Interviewer: The target is thiamine diphosphokinase from a Clostridiales bacterium.

Target sequence: MKVAIILNAPELKEDVKEDYVVFADGAYKFKDKLKNKTILGVVGDFDTLDHIPEEEKIVKLTPEKDFTDGERAVYYAKESGADEIAIYGATGGKPDHVLGNLTLLSVAESLGLKAEIAGGNCVIRLVSGLIEEQSEIGRTVSLIPFGGEATVKYLYGLYYPFDKSSPLVLKCGNTLGLSNRATEKEFAFDVIKGEVLMIKYI

Starting minibinder sequence: QELDARLTLSARIMLRLLRDLKGEEAEQMVKDYQEAVDRKQLREAGGGAPAIVRRIRARYDGDRFIVTFSNVRRR

Designer: All structures and binding effects here are computed predictions, not experimental measurements.

Interviewer: The first mutation is A36T, in the binder's second helix, where alanine rests against target L130. Does it hurt binding?

Designer: Yes, predicted binding suffers, and the mutant has no reliable placement on the target. Threonine's branched, polar side chain may fit poorly against that leucine. The starting design remains our template, the best design so far.

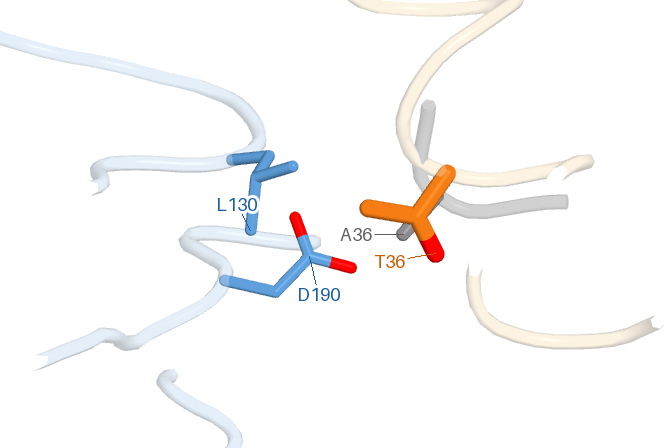
A36T near target L130 and D190, with the old side chain gray, the new one orange and target residues blue. Throughout, dashed lines are the polar contacts of just the one model drawn; only those that persist from model to model count as bonds in the text.

Interviewer: A36V changes the same alanine and comes with K40F. Binder K40 hydrogen-bonds to the backbone of target S128 and touches G129. Is binding better, or not?

Designer: It's predicted to be worse, with an uncertain binding position. Valine may crowd the target's L130, and phenylalanine cannot make lysine's hydrogen bond. Either could be responsible.

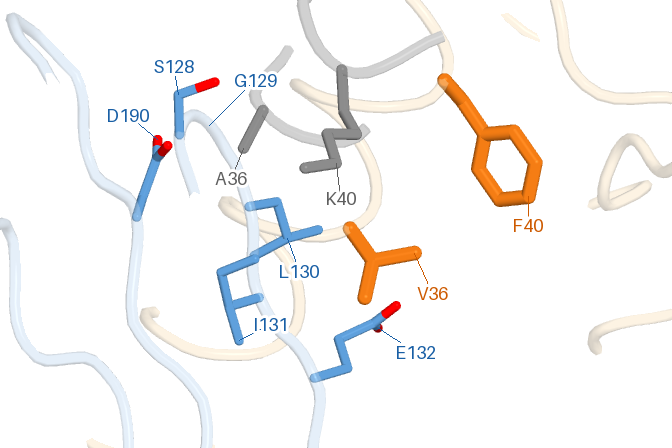
K40F and A36V, laid onto the template's pose, near target S128, G129 and L130.

Interviewer: K40I replaces that lysine, alongside L9W in the first helix, where leucine lies against target E132, E133 and E186. Tighter, looser, or the same?

Designer: Much looser in the prediction, and no dependable complex emerges. Tryptophan may be too bulky for leucine's place, while isoleucine has no side-chain donor for the target's backbone. Their effects can't be separated.

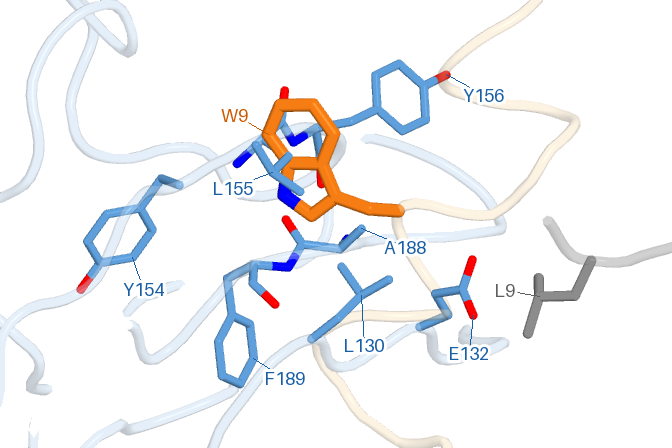
L9W on the template's pose, with target residues including E132, L155 and Y156.

Interviewer: L3I and L17M are both in the first helix. Binder L3 only grazes target E186, and L17 leans on target Y156. Could they weaken the interaction?

Designer: Unlikely; it's expected to stay similar. I3 makes no lasting contact, M17 reaches target L155 as well as Y156, and binder R16 now touches target E186. The added contacts bring no net gain, so the template stays.

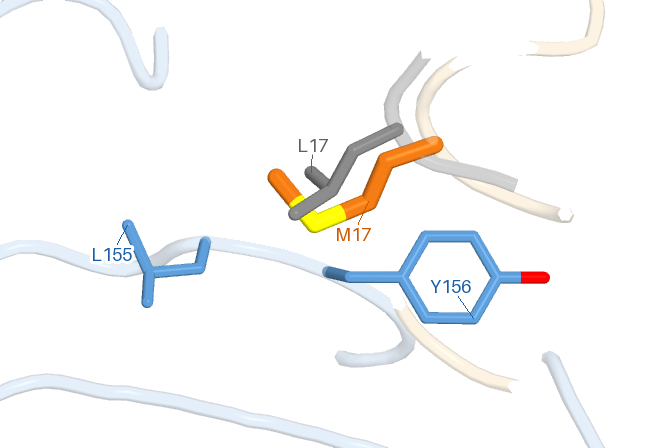
L17M beside target L155 and Y156.

Interviewer: Binder R43, in the second helix, touches target S128 and hydrogen-bonds to it. Does R43M hurt binding?

Designer: No, it's predicted to help. Methionine gives up the hydrogen bond but lies against both S128 and G129, while binder Y33 trades packing on target L155 for E132. A flexible, uncharged side chain may suit this target loop better. R43M enters the template.

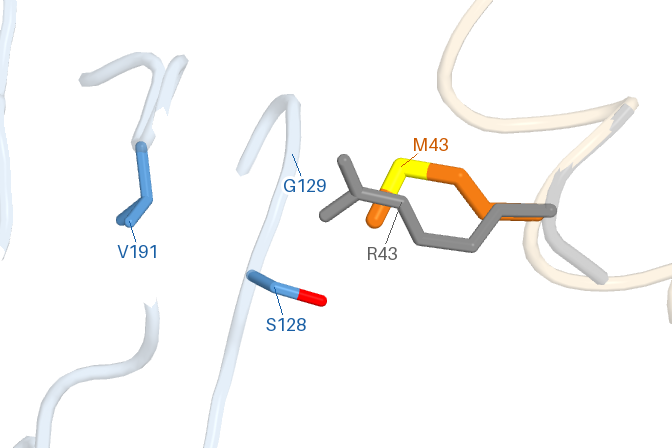
R43M with target S128, G129 and V191.

Interviewer: D61E and N71L sit in the binder's first and second strands, where neither original residue keeps contact with the target. Is binding better, or not?

Designer: Better, by the prediction, and both carry forward. Neither new residue holds on to the target either, so the contacts don't explain the gain or show which mutation matters.

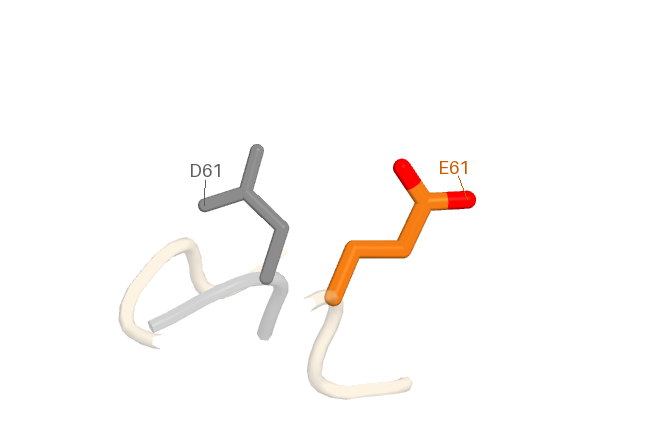
D61E, with no target residue near enough to draw.

Interviewer: A36F puts a ring on the binder alanine facing target L130. Your verdict: tighter, looser, or the same?

Designer: Far looser, as modelled, with no convincing bound arrangement. Threonine, valine and phenylalanine all appear in poorer mutants, which suggests there is room here for only a very small side chain.

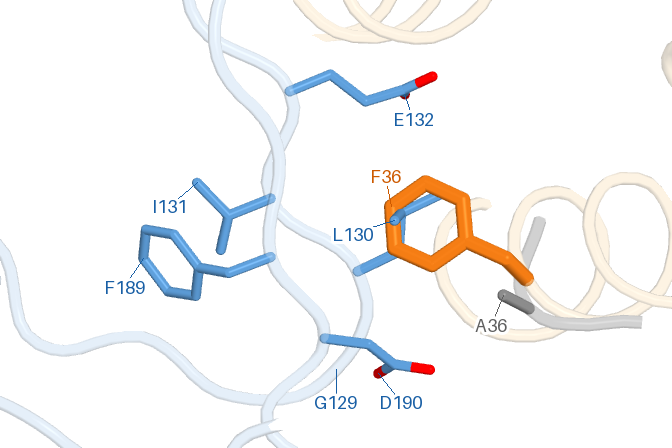
A36F on the template's pose, near target L130, E132 and D190.

Interviewer: Binder V53, in the first strand, has no stable contact with the target. Could V53S weaken the interaction?

Designer: Unlikely; predicted binding stays about level. Serine doesn't engage the target either, which may be why the switch to a polar side chain matters little. The template keeps valine.

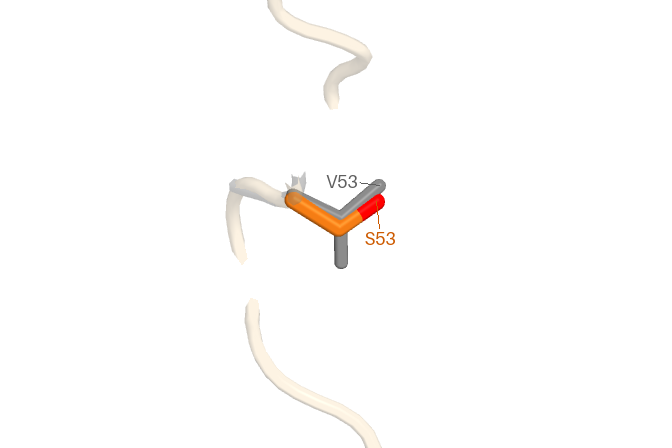
V53S, with no target residue close enough to show.

Interviewer: R12L and R39V come together. Binder R12 packs against target E186 and forms a salt bridge with it, while binder R39 pairs with target D190. Do they hurt binding?

Designer: Yes, the predicted loss is large, and the binder's placement becomes unclear. Hydrophobic side chains cannot pair with those carboxylates, so probably at least one of the salt bridges is important.

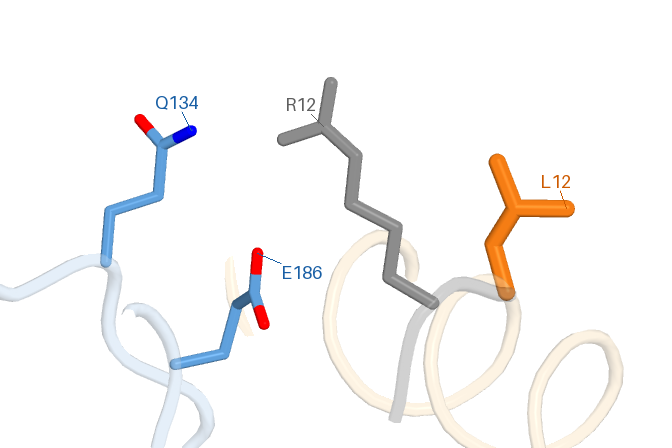
R12L on the template's pose, beside target Q134 and E186.

Interviewer: Binder Y33, in the second helix, packs against target L130 and E132 and hydrogen-bonds to E132. Is binding better after Y33F, or not?

Designer: It's computed to be far worse, with no trustworthy pose. Phenylalanine keeps the ring and lacks only the hydroxyl, which points to the hydrogen bond with E132 as an anchor.

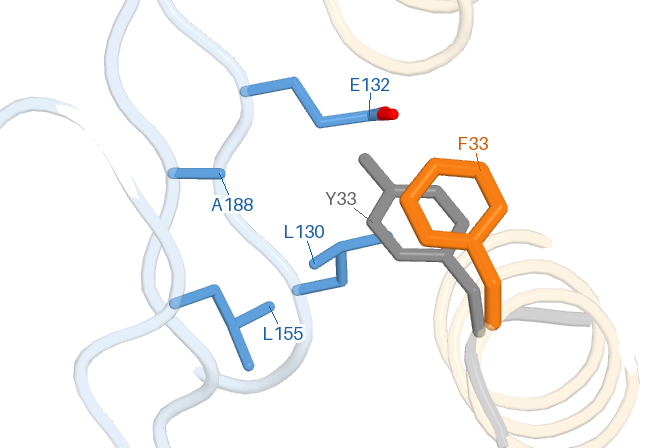
Y33F on the template's pose, with target L130, E132, L155 and A188.

Interviewer: Now I13K with V37F. Binder I13 nestles among target E132, Y156, E186 and A188, while binder V37 just brushes target L130. Tighter, looser, or the same?

Designer: Much looser, the prediction says, and where the mutant sits is uncertain. Burying lysine's charge could be costly despite the nearby glutamates, or phenylalanine could crowd L130. Both may contribute.

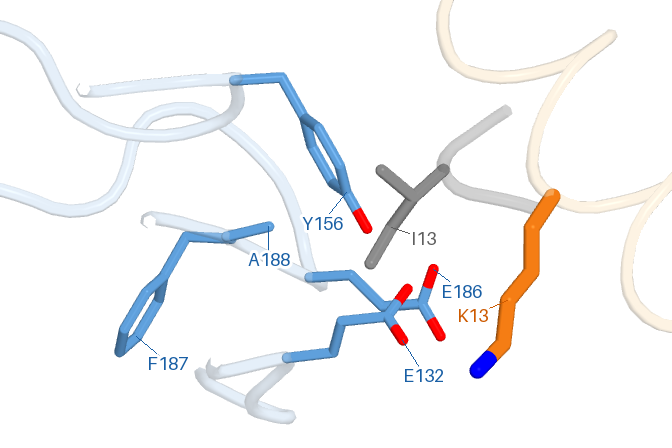
I13K among target E132, Y156, E186 and A188.

Interviewer: Binder L17 touches target Y156, and R54, in the binder's first strand, forms a salt bridge with target E132. Could L17F with R54F weaken the interaction?

Designer: Yes, it's expected to weaken greatly. F17 touches target L155 and Y156, but F54 has no lasting contact, so that bridge is gone. Binder E2 also loses a salt bridge to target K114, though binder R16 gains one to target E186. I suspect the lost pairing with E132, but this mutant doesn't isolate it.

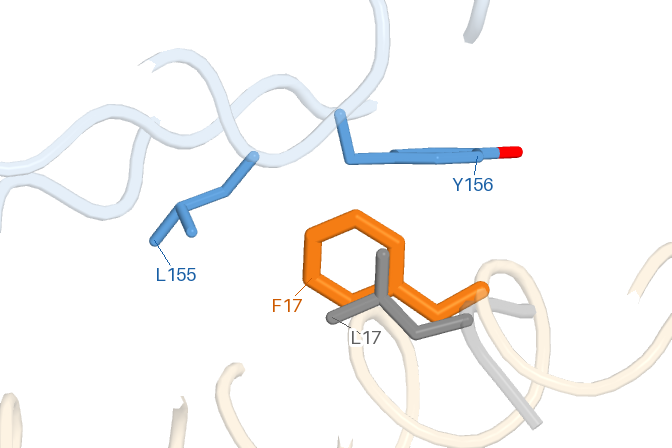
L17F beside target L155 and Y156.

Interviewer: L17M replaces the leucine on target Y156, this time with Y33W, replacing the tyrosine that touches target L130 and hydrogen-bonds to E132. Does the pair hurt binding?

Designer: Yes, modelled binding falls. M17 covers target L155 and Y156, and W33 still packs against L130 and E132, but without the hydrogen bond. Binder L9 also loses touch with target Q134. Given Y33F, the missing hydrogen bond is the likeliest cause.

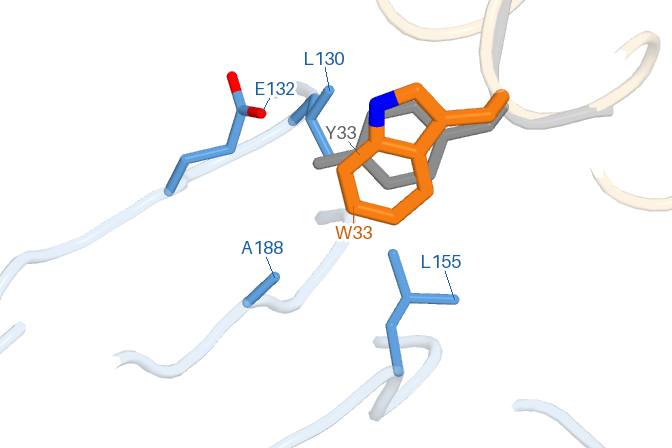
Y33W with target L130, E132, L155 and A188.

Interviewer: The same L17M, next to target Y156, now accompanies E27L. Binder E27, in the second helix, makes no persistent target contact. Is binding better, or not?

Designer: Better, yes, in the prediction, and both join the template. M17 again spans target L155 and Y156, while L27 finds no steady partner. The wider hydrophobic contact may help, but L17M with L3I is neutral, so methionine can't simply take the credit.

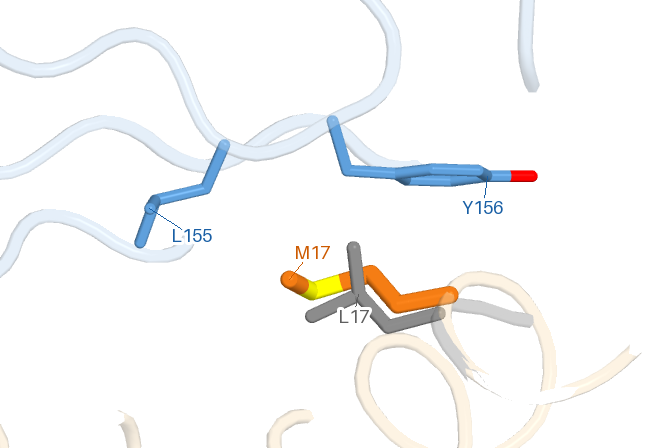
L17M alongside target L155 and Y156.

Interviewer: Binder M43 lies against target S128 and G129. Give a verdict on M43K: tighter, looser, or the same?

Designer: Looser, as computed. Lysine hydrogen-bonds to S128 but loses methionine's packing against the loop. That packing seems worth more than the polar contact.

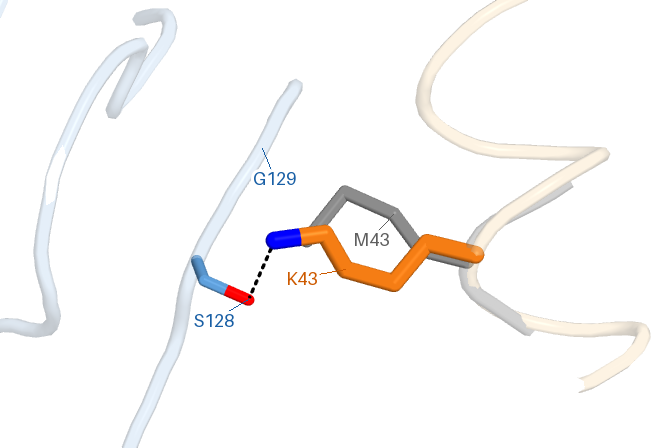
M43K beside target S128 and G129.

Interviewer: M43R restores the original arginine in place of that methionine on target S128 and G129. Could it weaken the interaction?

Designer: Yes, it's predicted to. Arginine touches S128 but not G129. Both positively charged residues trail methionine, supporting the idea that this spot prefers a neutral side chain spanning both loop residues. M43 stays.

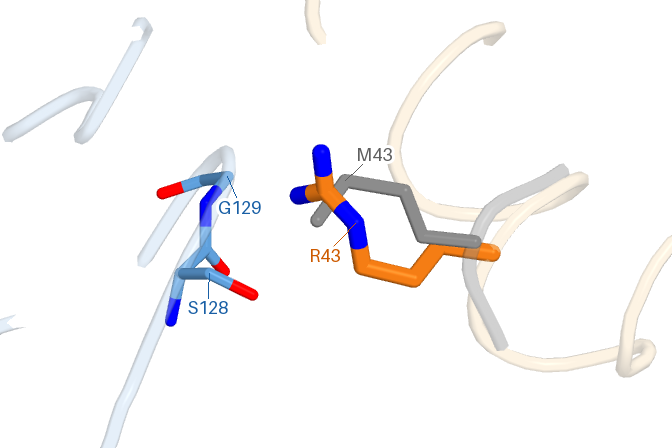
M43R beside target S128 and G129.

Interviewer: Binder S10, in the first helix, hydrogen-bonds to target E132. Does S10T hurt binding?

Designer: No, predicted binding improves, and the mutation is kept. Threonine preserves the hydrogen bond, although binder E2 loses its salt bridge to target K114. The added methyl might steady the hydroxyl's orientation, but the contacts alone don't account for the gain.

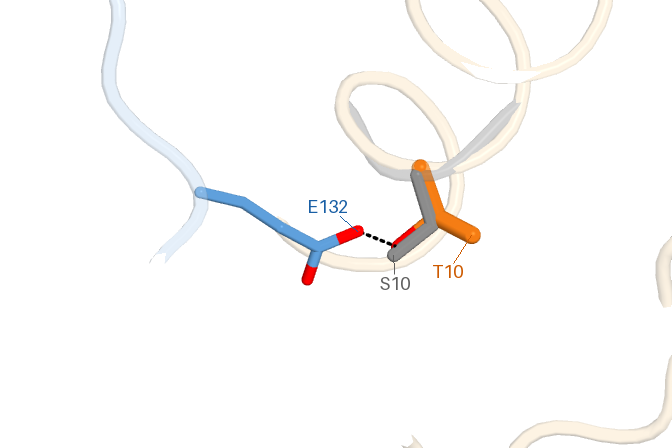
S10T beside target E132.

Interviewer: Which design is best overall?

Designer: The one carrying S10T, L17M, E27L, R43M, D61E and N71L. It's predicted to bind far better than the start, with a confidently modelled interface.

Its sequence: QELDARLTLTARIMLRMLRDLKGEEALQMVKDYQEAVDRKQLMEAGGGAPAIVRRIRARYEGDRFIVTFSLVRRR

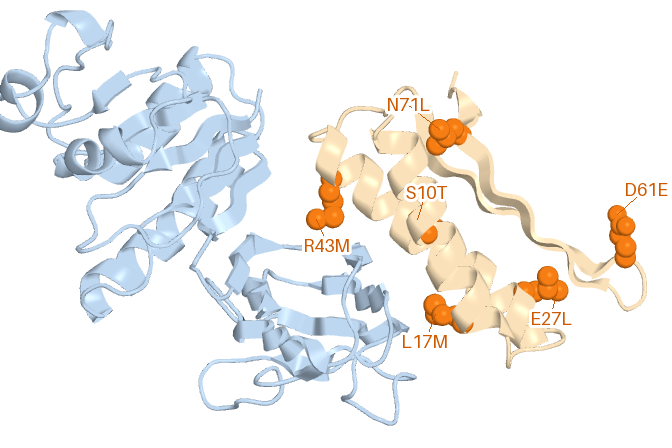
The final complex, with the target pale blue, the binder pale orange and side chains that differ from the start as orange spheres.

Interviewer: What does this target want from a binder?

Designer: The predictions favor polar partners for the acidic residues on its strands. Target E132 takes hydrogen bonds from binder T10 and Y33 and a salt bridge from R54. Binder R12 and R39 pair with target E186 and D190, respectively.

They also favor closely fitted packing. In the first helix, L9 and I13 lie across the target's strands, R16 leans on target Y156, and M17 covers target L155 and Y156. In the second, Y33, a small A36 and V37 meet target L130. At the target's S128 and G129 loop, binder K40 supplies a hydrogen bond to the backbone and M43 supplies uncharged packing.

On the binder, the predictions argue against enlarging A36, losing Y33's hydroxyl or putting a positive charge at 43. Less certainly, because those mutations come in pairs, they discourage extra bulk at 9 or 37, a charge at 13, and hydrophobic replacements for R12, R39, K40 or R54.